Designing a minibinder against a DUF6894 domain-containing protein

The target is a DUF6894 domain-containing protein: MTQVFFHCSNDDEILIDRRGTSVCDLSEARDHATRVMHALISAETEEDWRDWVLHVADDLDEEIFAVPFSSVLGPMH

The starting binder, and first parent, is: SRSLEYMARLLGLSPENQRRFEGLYEEFERSYRERHPGASDAEVKRAFFAIVREVAARAGSKRGFTIADLVRAVRAQ

Computed backbone of the complex, before any changes:
């Protein structure tokens, strides 16, 4: 188990994850990243999430990987 | 270190404030090791970044984070 943090940013804004999440491996971290993005999109319906990126970092805040929110929103219509 | 550079970039710190951020880490490290003899490098980094995450999260998504707020939080330890 390792603690990872899910920070979100766009050009102007950042959401810092102060809590973190314990995960067993990268596959679990990627699944949780998807859930975080869906939860935010659903909770903040007025926000245009297409320009946002989710940054997954370890407990030393070294980035492990990043996922654009567009990846869960699908192609632009 | 890479994690300091990553966090400074994520927080959008100017080059001047990035240098202040790095100097603040060095100040914290000295203080922390005095309070916790035998602390590992990882332990020191983890403790510092927990403070950074707390301060940045309290500043909110508008990037109201200031280096002065972080300095105050670090020196309150």
């Amino acid at each position: 188990m390792t603690q990872v943090f899910f920070h979100c940013s766009n050009d102007d804004e950042i959401l810092i994850d102060r809590r973190g999440t314990s995960v067993c491996d990268l596959s679990e971290a990627r699944d949780h990243a998807t859930r975080v993005m869906h939860a935010l999109i659903s909770a903040e319906t007025e926000e245009d999430w297409r320009d946002w990126v989710l940054h997954v970092a370890d407990d030393l805040d070294e980035e492990i990987f990043a996922v654009p929110f567009s990846s869960v929103l699908g192609p632009m219509h | 270190s890479r994690s300091l550079e990553y966090m400074a970039r994520l927080l959008g710190l100017s080059p001047e404030n990035q240098r202040r951020f790095e100097g603040l880490y060095e100040e914290f490290e000295r203080s922390y090791r005095e309070r916790h003899p035998g602390a590992s490098d990882a332990e020191v980094k983890r403790a510092f970044f927990a403070i950074v995450r707390e301060v940045a999260a309290r500043a909110g998504s508008k990037r109201g984070f200031t280096i002065a707020d972080l300095v105050r939080a670090v020196r309150a330890q």

All structures and changes in binding described here come from computation, not from measurement.

What happens when the binder takes Y to F at position 6 and F to M at position 49? The pair is predicted to impair binding severely. In the parent, Y6 on helix 1 lies against target A57, D61 and E63, and F49 on helix 3 against target D61. The variant cannot be placed reliably, so its contacts offer no explanation.

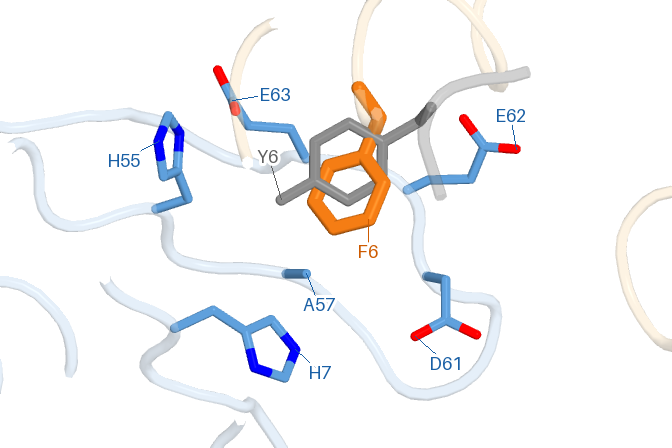
Y to F at position 6 near target H7, H55, A57, D61 and E63, with the old side chain gray, the new one orange and target residues blue. In every panel, a dashed line is a polar contact in that particular model; the text follows the consensus of the predictions, so the two can differ.

What if Y to F at position 6 comes with R to K at position 46? This is predicted to improve binding greatly, and the variant becomes the parent. F6, lacking the hydroxyl, keeps tyrosine's contacts and adds target H7 and H55. K46 on helix 3 retains the salt bridge to target D59 and reaches L60, while binder R2 now meets target E62. Neither replacement can be credited alone, but F6 is evidently acceptable, casting suspicion on M49 in the previous variant.

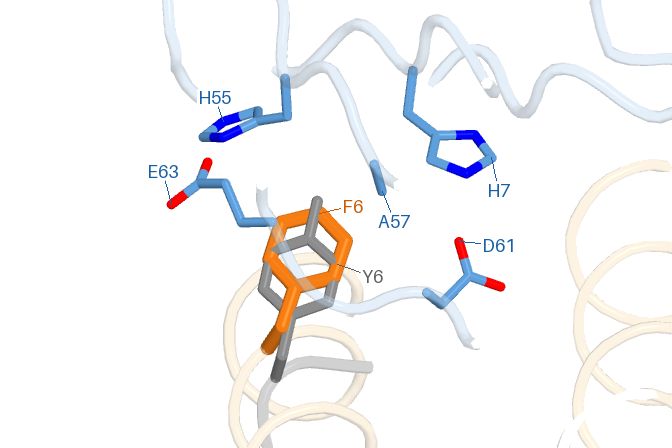
Y to F at position 6, with target H7, H55, A57, D61 and E63.

How do R to Y at position 2 and K to V at position 62 fare? They are predicted to impair binding sharply. Y2 loses the contact with target E62. In a binder loop, K62 hydrogen-bonds to the backbone of target N10, D11 and D12, whereas V62 merely rests against D12, E13 and I14. Both replacements also remove positive charge beside acidic target residues, which may contribute.

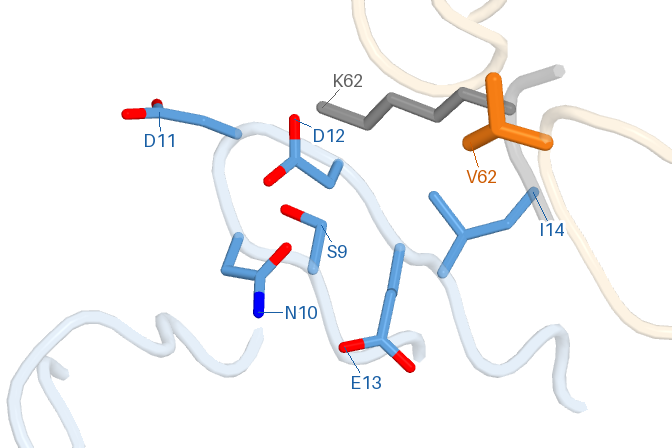
K to V at position 62, beside target S9 through I14.

What follows from M to F at position 7 with F to M at position 49? A large impairment of binding is predicted. The parent's M7 and F49 both touch target D61, and F49 also meets target L60. Swapping them leaves no dependable model of the complex, suggesting that these hydrophobic side chains are not interchangeable.

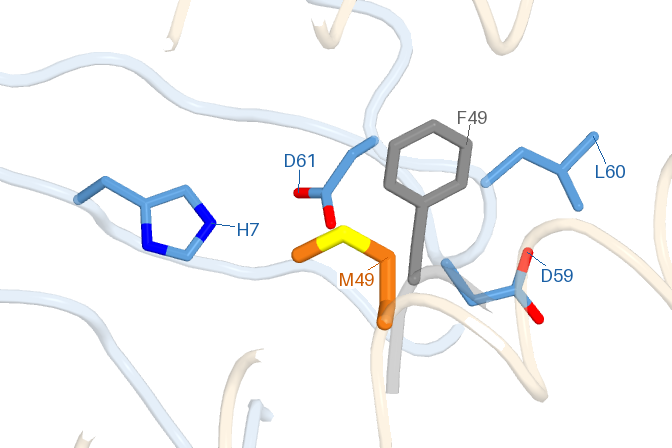
F to M at position 49, laid onto the parent's pose near target D59, L60 and D61.

What about M to N at position 7 with R to W at position 53? These are predicted to impair binding strongly. R53 on helix 3 lies along target F5, H7 and I16 and forms a salt bridge with D61. W53 keeps I16 and hydrogen-bonds to D61, but cannot pair with its charge. N7 bonds to the backbone of target D61. The binder also shifts, separating its R2, S3 and F6 from target E62, L60 and H7, respectively.

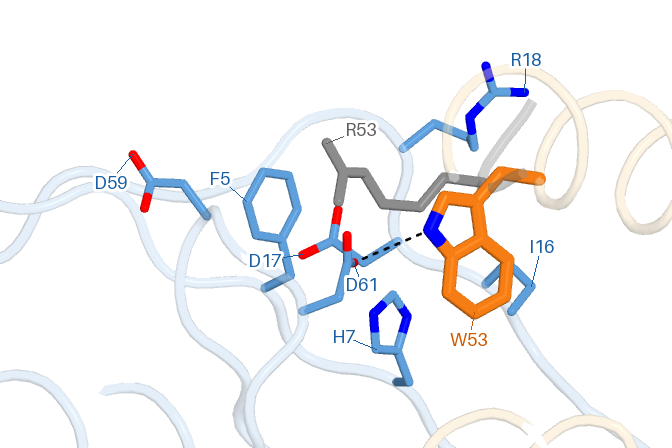
R to W at position 53, with target F5, H7, I16 and D61.

How does the binder respond to S to G at position 61 and K to R at position 62? The replacements are predicted to impair binding. Position 61 only grazes the target either way. R62 keeps the hydrogen bonds to target N10 and D11 but loses the backbone pairing with D12 and much of lysine's packing. Charge alone may be insufficient here, or glycine may loosen the loop.

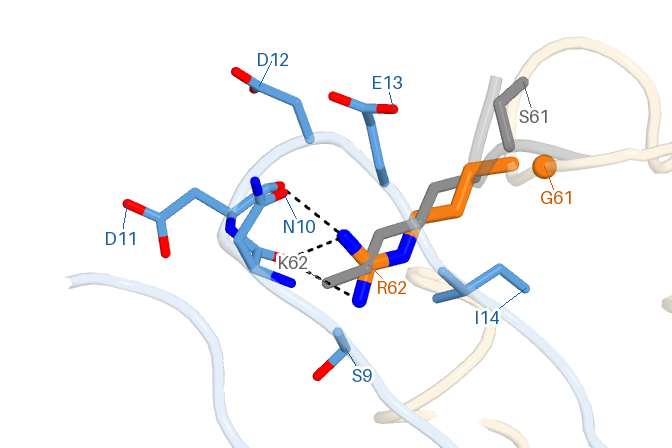
S to G at position 61 and K to R at position 62, beside target S9 through I14.

What is the effect of R to F at position 53 with A to L at position 56? Binding is predicted to be greatly impaired, and no trustworthy placement emerges. Phenylalanine cannot reproduce the salt bridge to target D61, and leucine may crowd target I16 where the binder's small A56 fits.

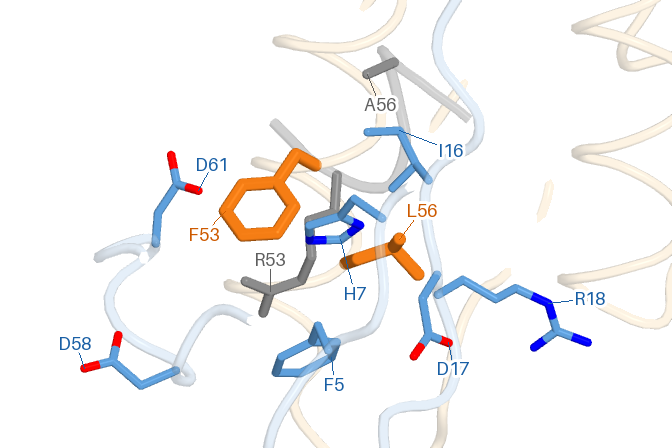
R to F at position 53 and A to L at position 56, near target F5, H7, I16 and D61.

And F to V at position 49 with R to S at position 53? This pair is predicted to impair binding severely, leaving the binder's position uncertain. The shorter side chains probably cannot replace the ring against target L60 and D61 or arginine's reach across target F5, H7 and I16.

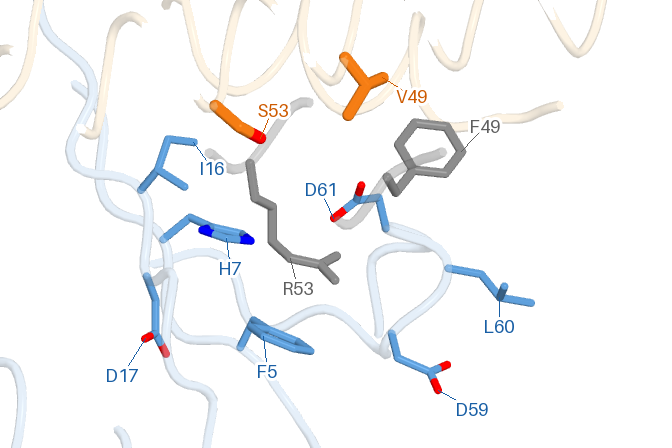
F to V at position 49 and R to S at position 53, near target F5, H7, I16, L60 and D61.

What comes of N to D at position 17 and K to R at position 46? Together they are predicted to improve binding, and this variant becomes the parent. Position 17, on helix 2, has no stable target contact before or after. The restored R46 keeps the salt bridge to target D59 but gives up L60. The contacts do not explain the gain.

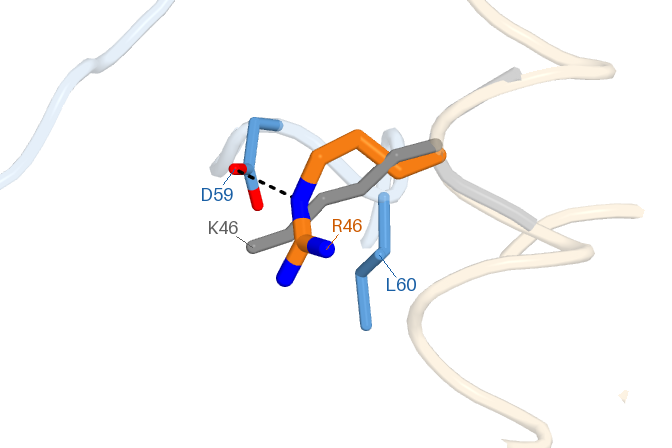
K to R at position 46, with target D59 and L60.

How do L to V at position 10 and F to D at position 49 compare with this parent? They are predicted to impair binding heavily, and the complex cannot be modelled with confidence. Valine may fall short of target H7 and H55, which L10 reaches from helix 1. D49 would put a negative charge beside target D61, where repulsion is likely.

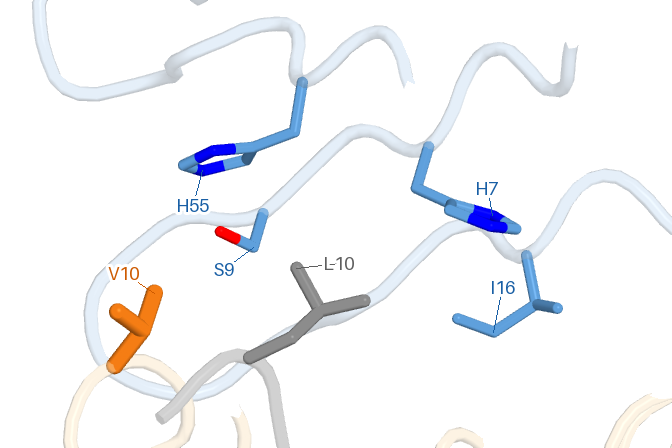
L to V at position 10, laid onto the parent's pose near target H7, S9, I16 and H55.

What happens with R to V at position 2 and R to E at position 9? The prediction is a large impairment of binding. V2 still touches target E62, and E9 loses only a glancing contact with target E63. Such small contact changes explain little, but helix 1 becomes more negative, plausibly weakening its attraction to this acidic loop.

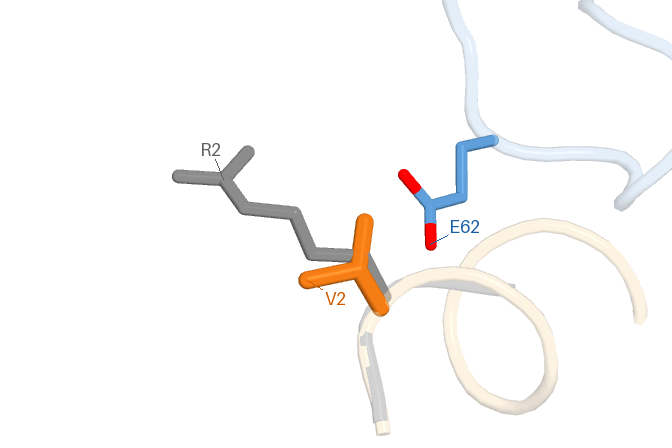
R to V at position 2, beside target E62.

What if A to W at position 42 accompanies R to I at position 53? This is predicted to impair binding greatly, with no reliable bound arrangement. Tryptophan may be too bulky where A42 on helix 3 meets target L60, and isoleucine forfeits the salt bridge to target D61.

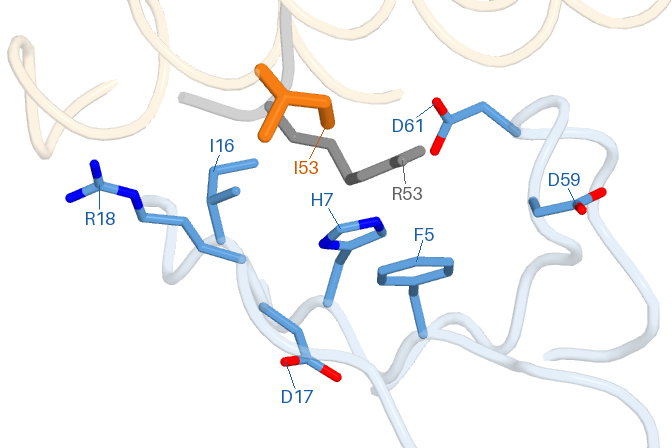
R to I at position 53, with target F5, H7, I16 and D61.

Where do F to I at position 49 and K to N at position 62 lead? Binding is predicted to be severely impaired, and the new contacts cannot be assigned. Branched isoleucine may fit target L60 and D61 less well than a flat ring, while asparagine lacks lysine's length and charge at the target loop around D11.

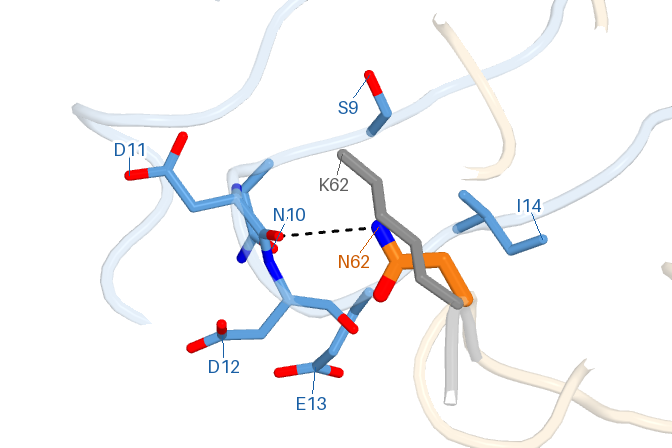
K to N at position 62, beside target S9 through I14.

What do K to M at position 45 and R to A at position 46 do? They are predicted to impair binding strongly. Position 45 only brushes the target either way, but A46 loses the salt bridge to target D59, and binder F6 leaves target H7. A new hydrogen bond from R53 to the backbone of target D59 apparently does not compensate.

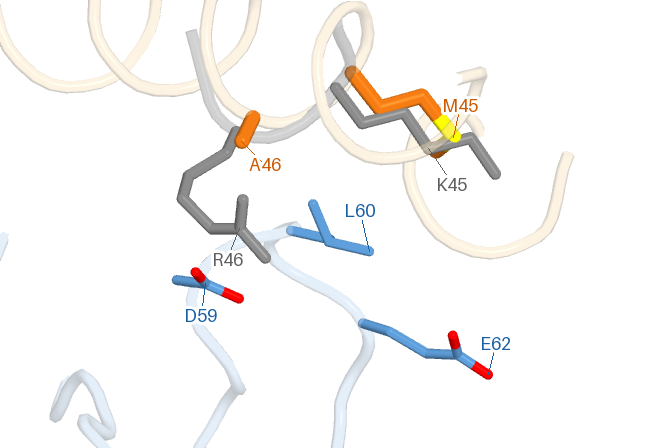
K to M at position 45 and R to A at position 46, with target D59, L60 and E62.

How about R to V at position 46 with E to R at position 54? This combination is predicted to impair binding. V46 touches target D59 and L60 but cannot form a salt bridge. On the same helix, E54 pairs with target R18, whereas R54 sets a like charge against it. Either lost charge pair could account for the result.

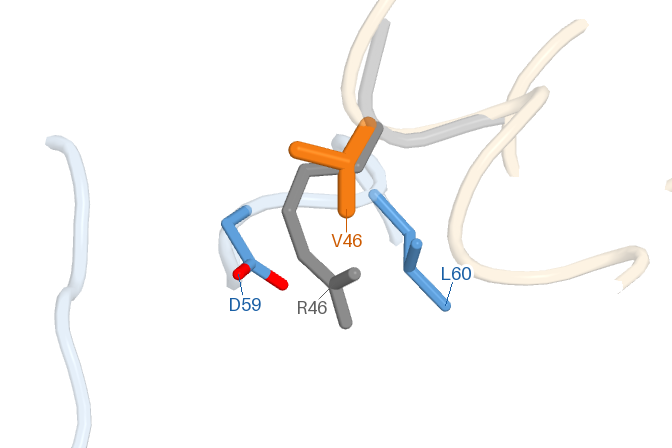
R to V at position 46, with target D59 and L60.

What results from M to W at position 7 and F to M at position 49? Binding is predicted to stay about the same. W7 extends beyond methionine's contact with target D61 to reach H7 and I16, and hydrogen-bonds to D61. M49 still meets target L60 and D61, and binder K45 gains L60, but F6 loses target A57 and L10 loses target H7. Since the earlier M49 variants fare much worse, tryptophan may be offsetting the missing ring.

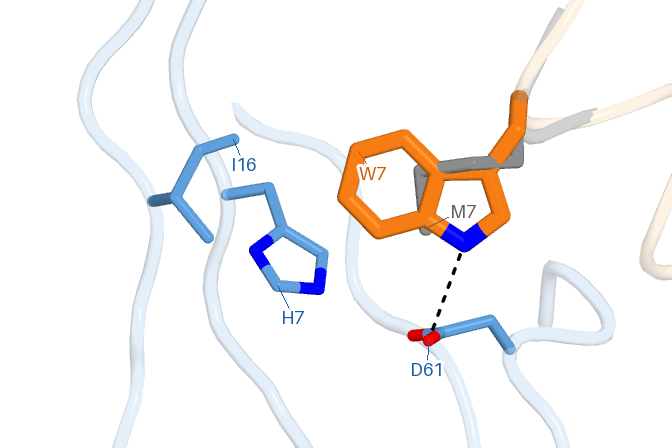
M to W at position 7, with target H7, I16 and D61.

What about R to E at position 46 with A to D at position 57? These are predicted to impair binding sharply. E46 faces target D59 with a like charge in place of a salt bridge. Binder D57 keeps alanine's contacts with target I16 and R18 and forms a salt bridge to R18, but binder E54 loses its own, so there is probably little net gain there.

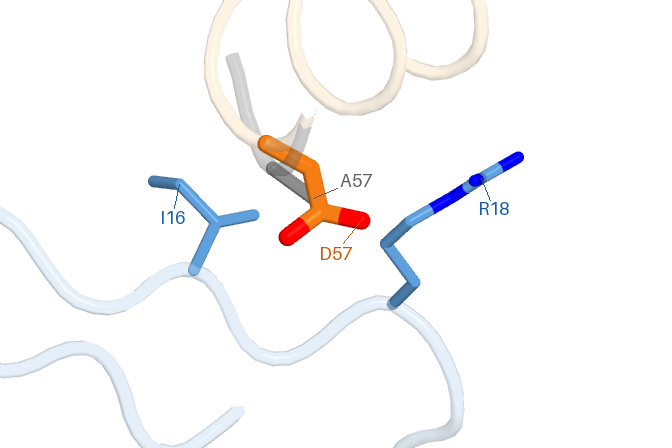
A to D at position 57 of the binder, beside target I16 and R18.

How do R to G at position 46 and K to R at position 62 turn out? A severe impairment of binding is predicted. G46 gives up the salt bridge to target D59 and may destabilize its helix, while R62 again loses the backbone pairing with target D12. New contacts from binder L10, K45 and R53 to target I16, E62 and D59, respectively, appear insufficient.

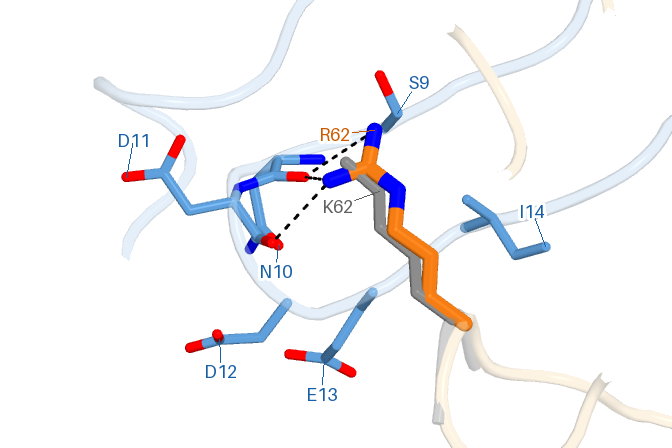
K to R at position 62, beside target S9 through I14.

What is the effect of S to L at position 3 with F to M at position 6? The pair is predicted to impair binding greatly, and no credible placement is found. Leucine lacks the hydroxyl with which S3 can hydrogen-bond to the backbone of target L60. Flexible methionine may also cover target H7, H55 and A57 less well than the F6 ring.

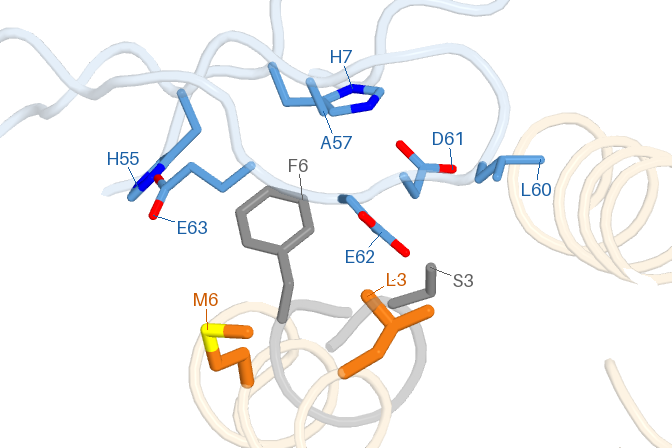
S to L at position 3 and F to M at position 6, laid onto the parent's pose near target H7, H55, A57, L60 and D61.

The best design carries Y to F at position 6 and N to D at position 17, with R46 restored, and is predicted to bind far better than the start: SRSLEFMARLLGLSPEDQRRFEGLYEEFERSYRERHPGASDAEVKRAFFAIVREVAARAGSKRGFTIADLVRAVRAQ

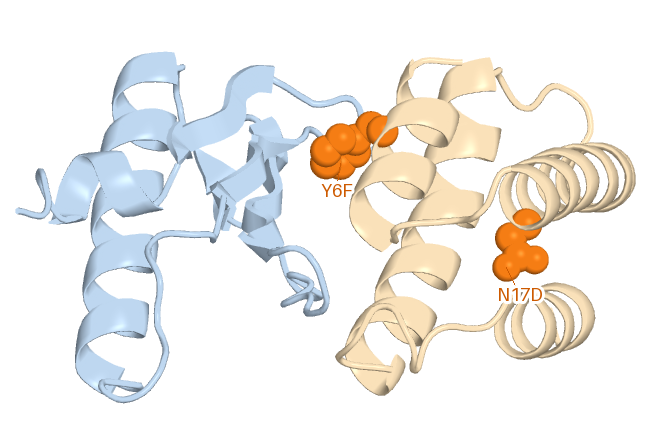
The final complex, with the target pale blue, the binder pale orange and side chains that differ from the start as orange spheres.

The predictions favor a binder that meets the target's acidic loop, D59 to E63, with positive charge and close packing. Binder R46 and R53 pair with target D59 and D61, and R2 lies by target E62. Lysine also makes the bridge at position 46. Around these, the favored residues are F6 and L10 over the target strands bearing H7 and H55, small S3 and A42 by target L60, and M7 with F49 at target D61, although W7 with M49 does about as well. Elsewhere, binder A56 and A57 fit against target I16, E54 pairs with target R18, and K62 holds the backbone of target N10 to D12.

Because the replacements come in pairs, preferences at single positions remain inferences. With that caution, the predictions argue against acidic residues facing the acidic loop, loss of positive charge at positions 2, 46 or 53, exchanging K62 even for arginine, and removing the ring at position 6 or 49 without compensating packing.